Our target is a TerB family tellurite resistance protein from Bacteroidales.

The target sequence: MDALVKSQFLCLYCMVLADGIIDALEMEKLYKIGTEQYGLTQAEITSAVRDAGTSFIFPESLPDKIRLLMNLAEIALADNDIDPTEKALMRKYIIKMGFLESNADGISDFIFSAVQNHLTLEQVLNSISNN

The starting nanobody, numbered sequentially along its chain: EVQLVESGGGLVQAGGSLRLSCAASGSISDPLLVGWYRQAPGKQRVVVASIRFNGIIAYSNSVKGRFTISRDNAKNTVYLQMNSLKPEDTAVYYCWLFYDVSSNYWGQGTQVTVSS

Computed backbone of the complex, before any changes:
């Protein structure tokens, strides 16, 4: 498994763990994203979860950053409720990705809204480019 | 495949205790996650307590300090000790055994009713 792919996937798993308790719907979404967006097998996902050590490598490109943030939001919204711990973790990741801290809450709110309204990555990227 | 059967539910007055059991039809060998969920009338099924493969136990905020999850690998059984029960704990309780997205199993549920 590519180290960048593993690191991004483990960021998603940390969102599953954010409130300390694992929800079945969050696990279902984690596996779906891992297989569909990261090309991982179910065995690779299960192994990564069991072997979760935590040196994170974040994407460099804006599209890849936005994709990761949208996937994080999708996991957090799996039970239709955003836990304060999940929101705090989202903010932390936005800052770690190199966005300005002063923009972090606005970026977070925008990403959660985009996922709630079922926007695609391309729709979100087009919105950012025009605004 | 694995079948899960919950037992130990029933009617209890507020402040009382119940112990739920979830018996597996075969060996519970190294699941990624074992947990208890509950579904109150008209509501979504929500997680109550879980044990991860590495032994880490977690509880929802609504049950912390009152409920205790445990497992007995020799008996292939998972337990939920429920103390200081409240009317809002009234629900059907399900156990869940998770190996991966294609190999995860739910019990049929056991009713817990807490009268005020």

Every structure and binding outcome here is computed, not measured.

## Step 1: Phe98→Ser

We begin with the binder carrying Phe98→Ser, which is predicted to underperform the starting design. Phe98, in CDR3, rests against the target's Met27 and Tyr31. With serine there is no reliable pose, perhaps because a small polar group cannot cover that hydrophobic patch. We keep phenylalanine.

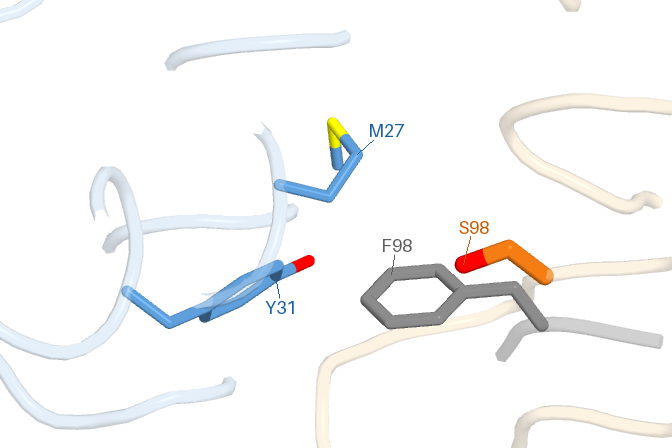
Phe98→Ser beside Met27 and Tyr31, with the old side chain gray, the new one orange and target residues blue. These views use one predicted model apiece and draw its polar contacts as dashes; the text counts only contacts that most of the models share.

## Step 2: Asp100→Glu

The Asp100→Glu mutation seems to do nothing for predicted binding. This CDR3 aspartate lies against the target's Tyr31. Glutamate keeps the charge and adds length, but its pose is too uncertain to interpret. Aspartate stays.

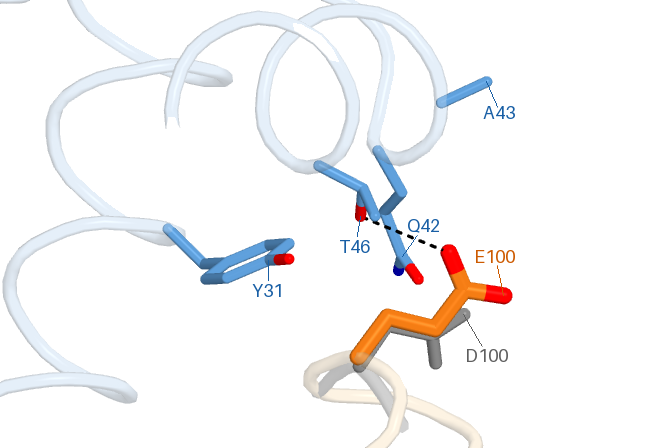
Asp100→Glu near the target's Tyr31, Gln42 and Thr46.

## Step 3: Asn104→Gln

Variant Asn104→Gln behaves as an improved binder in the model. The CDR3 asparagine has no consistent partner, whereas glutamine hydrogen-bonds to the target's Glu28. One extra methylene presumably brings the amide within reach. This becomes the parent sequence, the best so far and the base for further mutations.

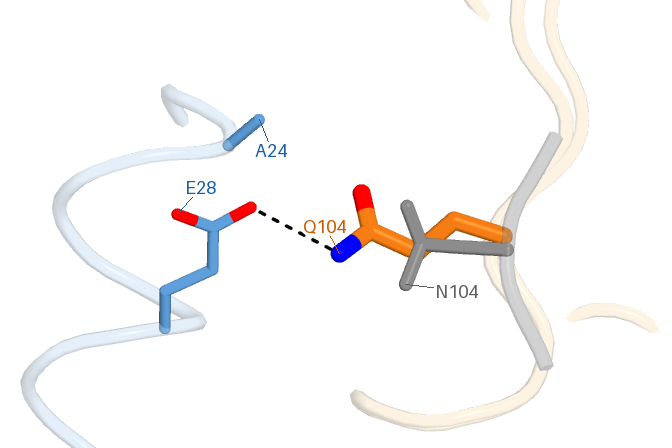
Asn104→Gln with the target's Ala24 and Glu28.

## Step 4: Leu33→Ile/Arg52→Asp/Val101→Pro

With Leu33→Ile/Arg52→Asp/Val101→Pro in place, predicted engagement is better than for the parent sequence. In CDR1, Ile33 keeps the target's Ile22 and adds Met27. In CDR2, Asp52 trades arginine's packing on Leu17 and Ile22 for a hydrogen bond to Tyr13. In CDR3, Pro101 keeps Tyr31 and Gln42 but leaves Glu28.

Elsewhere on the binder, Ser50 gains a hydrogen bond to the target's Ile22 backbone, Asp100 reaches Gln42, and Leu32 loses Thr46. This step alone cannot apportion the credit, and all three mutations carry forward.

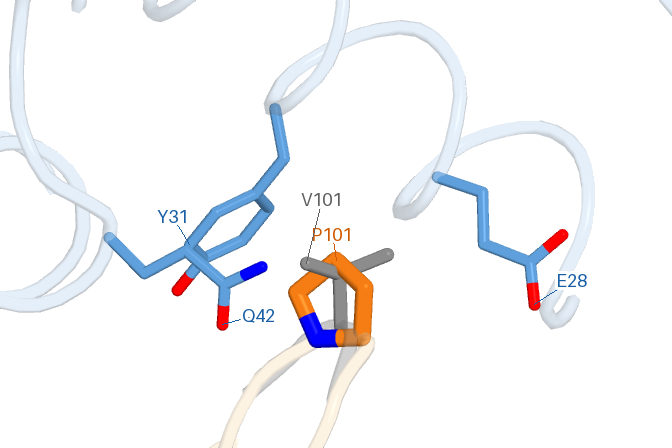
Val101→Pro with the target's Glu28, Tyr31 and Gln42.

## Step 5: Trp96→Tyr

Next is the binder carrying Trp96→Tyr, which is predicted to underperform the parent sequence. The CDR3 tryptophan covers the target's Asp23 and Ala24, while tyrosine retains only Ala24. The binder's Leu32 also shifts from Val49 toward Tyr31 and Thr46. The broader ring probably fits better, and we keep it.

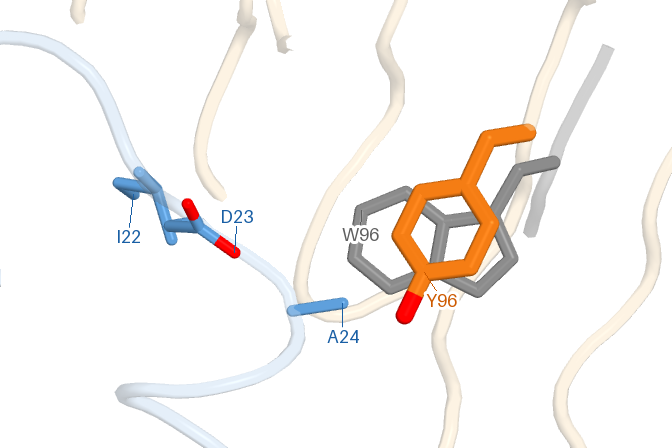
Trp96→Tyr against the target's Ile22, Asp23 and Ala24.

## Step 6: Ser50→Tyr

The Ser50→Tyr mutation seems to hurt predicted binding badly. This CDR2 serine hydrogen-bonds to the target's Ile22 backbone. Tyrosine bonds to the Gly20 backbone instead and spreads over Leu17, Gly20, Ile21 and Ile22. But the binder's Val47 loses Asp23, and its Ala58 loses Ile21, suggesting that the ring wedges its neighbors away. Serine stays.

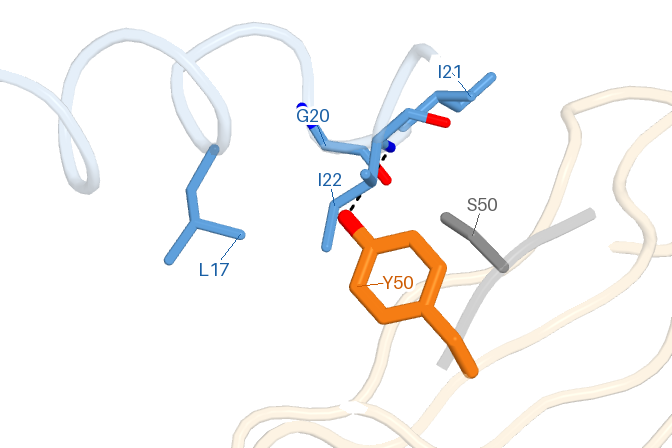
Ser50→Tyr among the target's Leu17, Gly20, Ile21 and Ile22.

## Step 7: Asp30→Asn

Variant Asp30→Asn is modelled as about equivalent to the parent sequence. Both versions of this CDR1 residue hydrogen-bond to the target's Arg50 through their own backbone. The charge therefore looks dispensable, despite a salt bridge to Arg50 in the starting design. We stay with aspartate.

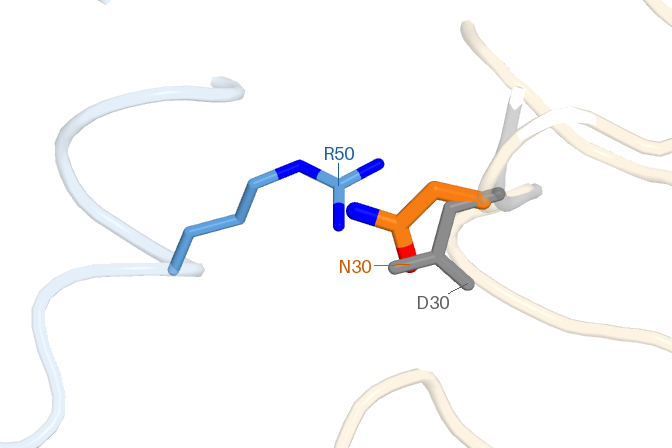
Asp30→Asn beside the target's Arg50.

## Step 8: Leu32→Val

With Leu32→Val in place, the target is expected to be engaged less well. The CDR1 leucine sits against the target's Val49 and Arg50, while valine only grazes them and their surroundings. It is hydrophobic but apparently too short, so leucine remains.

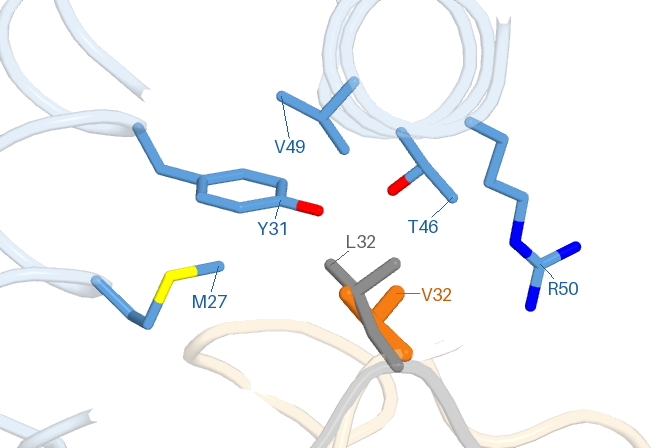
Leu32→Val near the target's Thr46, Val49 and Arg50.

## Step 9: Ala58→Gly

Here we have the binder carrying Ala58→Gly, which is predicted to outperform the parent sequence. The CDR2 alanine packs against the target's Gly20 and Ile21, and glycine hardly meets them. Contacts alone don't explain the gain, though losing the methyl may let that target loop settle more comfortably. Gly58 joins the parent sequence.

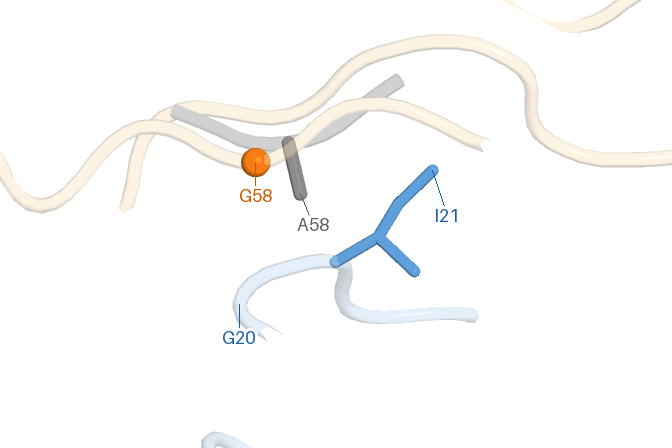
Ala58→Gly beside the target's Gly20 and Ile21.

## Step 10: Asp30→Gln

The Asp30→Gln mutation seems to hurt predicted binding severely. Aspartate makes its backbone hydrogen bond to the target's Arg50, but the glutamine variant finds no dependable pose. Since asparagine is tolerated, length is a likelier culprit than lost charge. We keep aspartate.

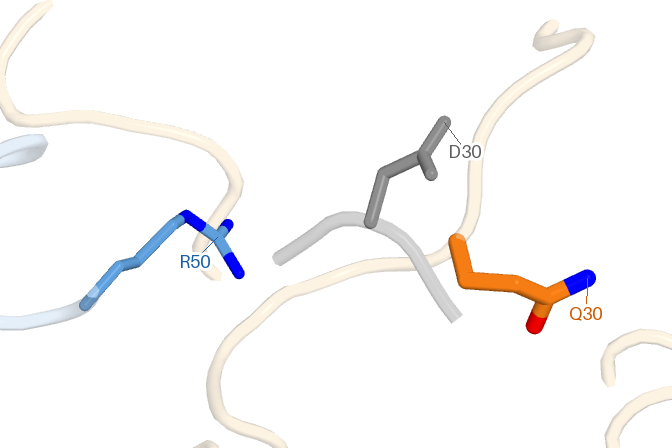
Asp30→Gln near the target's Arg50, with the variant laid onto the earlier design's pose.

## Step 11: Asp52→Asn/Phe53→Leu/Asp100→Arg

Variant Asp52→Asn/Phe53→Leu/Asp100→Arg behaves as a heavily compromised binder in the model. Asn52 preserves the hydrogen bond to the target's Tyr13 and adds Leu17, which the binder's Ile56 loses. In CDR2, Phe53 spans Tyr13, Val49 and Arg50, but leucine holds only Arg50. Arg100 keeps Tyr31 and loses Gln42. Thinner packing may be responsible, but we cannot blame any one mutation, and none is kept.

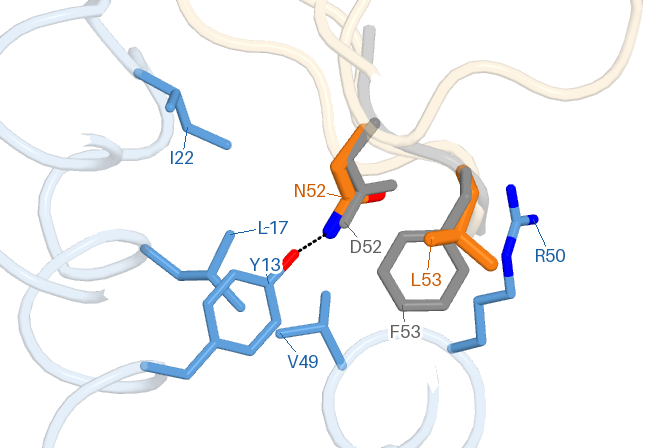
Phe53→Leu and Asp52→Asn near the target's Tyr13, Leu17, Val49 and Arg50.

## Step 12: Tyr99→Phe

With Tyr99→Phe in place, predicted engagement is about as good as before. Either ring at this CDR3 position merely brushes the target's Tyr31 and Thr46, so the hydroxyl probably contributes little. The parent sequence is unchanged.

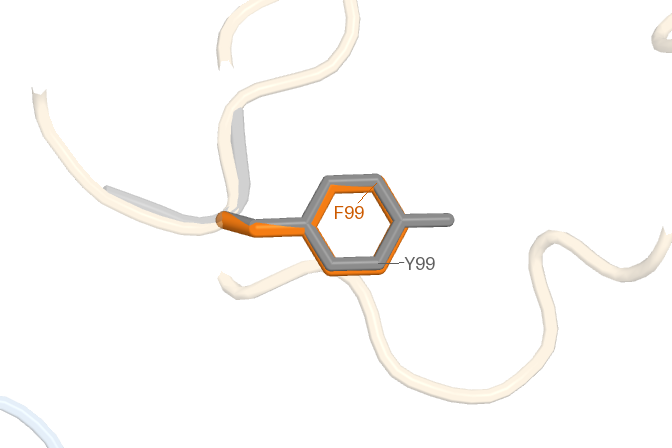
Tyr99→Phe, with no target residue close enough to be drawn.

## Step 13: Asp30→Glu/Tyr99→His/Asp100→Asn

Now take the binder carrying Asp30→Glu/Tyr99→His/Asp100→Asn, which is predicted to underperform the parent sequence. Glu30 retains the backbone hydrogen bond to the target's Arg50, Asn100 still meets Tyr31 and Gln42, and His99 gains a hydrogen bond from its backbone to Tyr31. These contacts don't account for the decline. A longer residue 30 is again a suspect, though not an isolated one. We drop all three.

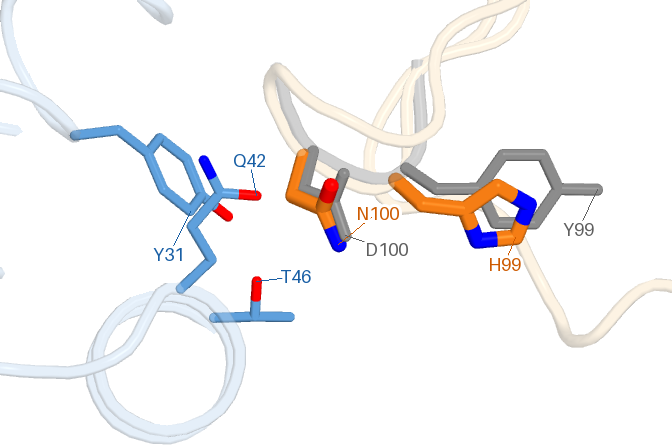
Asp100→Asn and Tyr99→His near the target's Tyr31, Gln42 and Thr46.

## Step 14: Pro101→Val

The Pro101→Val mutation seems to hurt predicted binding. Valine keeps the target's Tyr31 and Gln42 and regains Glu28, while the binder's Ile33 picks up Met27. This reversal isolates one mutation from step 4 and shows that proline helps in the current design, perhaps by stiffening CDR3. Proline stays.

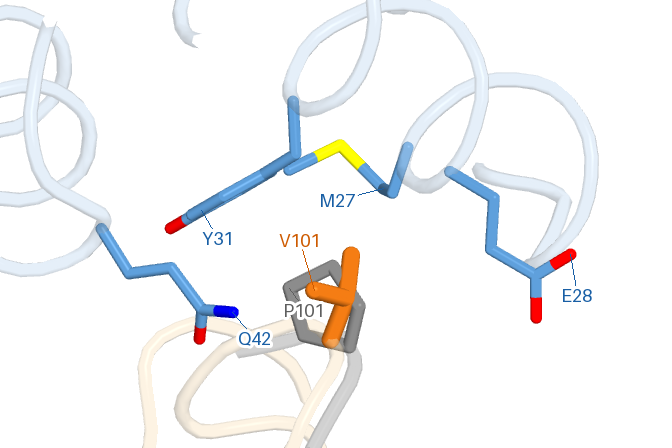
Pro101→Val with the target's Glu28, Tyr31 and Gln42.

## Step 15: Leu32→Lys

Variant Leu32→Lys is modelled as a compromised binder. Leucine now rests on the target's Thr46 and Arg50, whereas lysine, possibly repelled by that arginine, makes no lasting contact. The binder's Ile33 and Asp52 gain packing, but its Asp30 loses the bond to Arg50 and its Ile56 leaves Leu17. Together with valine's result, this suggests a need for both reach and hydrophobicity. We retain leucine.

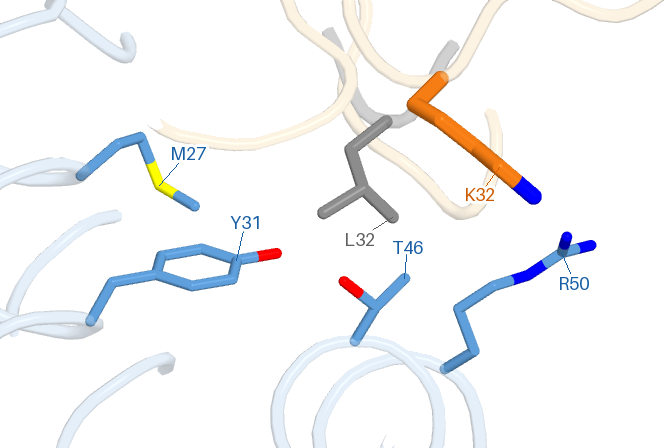
Leu32→Lys near the target's Tyr31, Thr46 and Arg50.

## Step 16: Pro31→Arg

With Pro31→Arg in place, predicted engagement is worse than for the parent sequence. The CDR1 proline only skims the target's Arg50. Arginine packs against it, but the binder's Leu32 loses that contact. Again Ile33 and Asp52 gain packing while Ile56 loses the target's Leu17. Adjacent positive charges or a looser loop could explain the result. Proline remains.

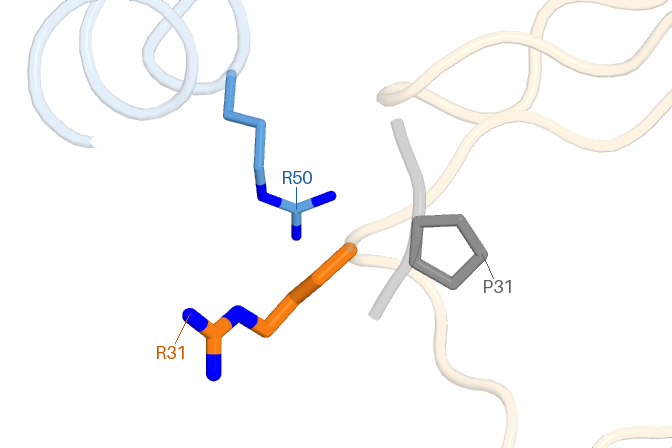
Pro31→Arg beside the target's Arg50, with the old binder laid onto the new pose.

## Step 17: Phe53→Trp/Ile56→Trp/Ser102→Tyr

Here is the binder carrying Phe53→Trp/Ile56→Trp/Ser102→Tyr, which is predicted to roughly match the parent sequence. Trp53 holds the target's Val49 and Arg50 but loses Tyr13. In CDR2, Trp56 extends isoleucine's Leu17 contact to Gly20, Ile21 and Ile22, and the binder's Tyr59 gains a backbone-to-backbone hydrogen bond with Gly20. In CDR3, Tyr102 replaces serine's hydrogen bond to Gln42 with packing, while Pro101 loses Gln42. Gains and losses may cancel, and none of these mutations is adopted.

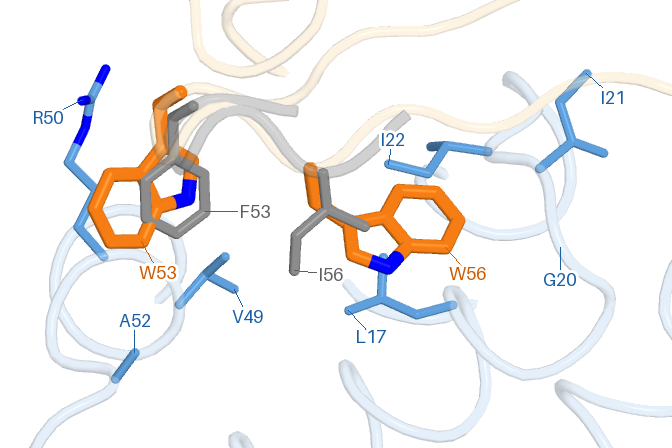
Phe53→Trp and Ile56→Trp near the target's Leu17, Gly20, Ile21, Ile22, Val49 and Arg50.

## Step 18: Ser102→Asp

The Ser102→Asp mutation seems to leave predicted binding about where it was. Both residues hydrogen-bond to the target's Gln42, whose neutral amide can partner a hydroxyl or a carboxylate. We keep serine.

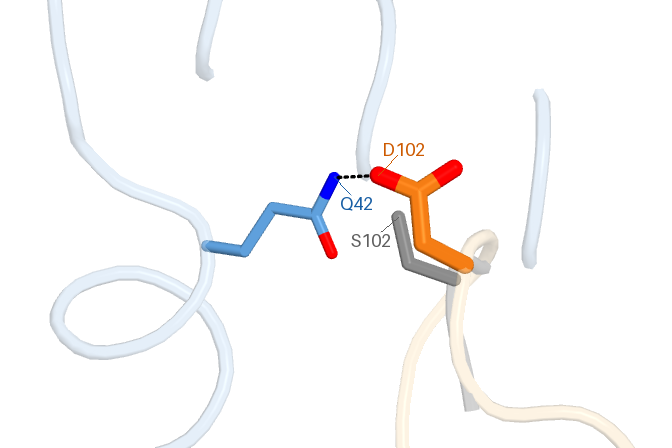
Ser102→Asp beside the target's Gln42.

## What the target wants

The best design comes from step 9 and carries Leu33→Ile/Arg52→Asp/Ala58→Gly/Val101→Pro/Asn104→Gln. Its modelled interface is confident, and it is predicted to bind far better than the start.

Its sequence: EVQLVESGGGLVQAGGSLRLSCAASGSISDPLIVGWYRQAPGKQRVVVASIDFNGIIGYSNSVKGRFTISRDNAKNTVYLQMNSLKPEDTAVYYCWLFYDPSSQYWGQGTQVTVSS

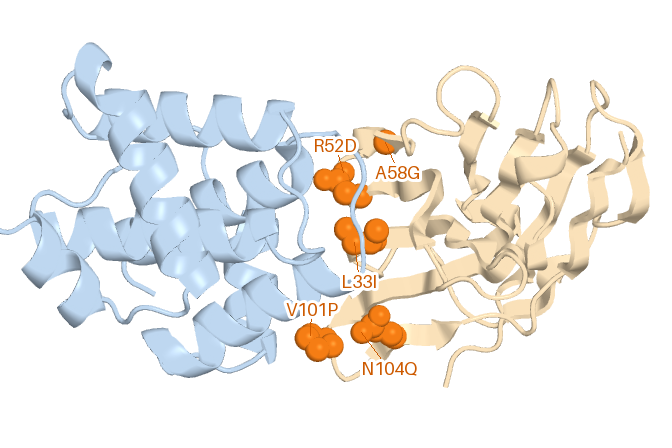
The whole final complex, with the target pale blue, the binder pale orange and side chains that differ from the start as orange spheres.

In CDR3, the predictions favor broad aromatics, with Trp96 on the target's Asp23 and Ala24, and Phe98 on Met27 and Tyr31. They also favor a rigid Pro101, an amide at 104 long enough to reach the target's Glu28, and a hydrogen-bonding residue such as serine or aspartate at 102, facing Gln42.

Against the target's loop from Gly20 to Asp23, they favor small binder residues, Ser50 and Gly58, with Ile33 and framework Val47 supplying packing. The binder's Asp52 hydrogen-bonds to the target's Tyr13, although its separate benefit is untested. Around the target's Arg50, they favor a short residue 30, Pro31, Leu32 and probably an aromatic at 53.

The predictions argue against bulk at binder position 50, a longer side chain at 30, positive charge at 31 or 32, and shrinking 32, 96 or 98. Extra contacts alone are no guarantee of better predicted binding, especially when they cost neighboring residues their own.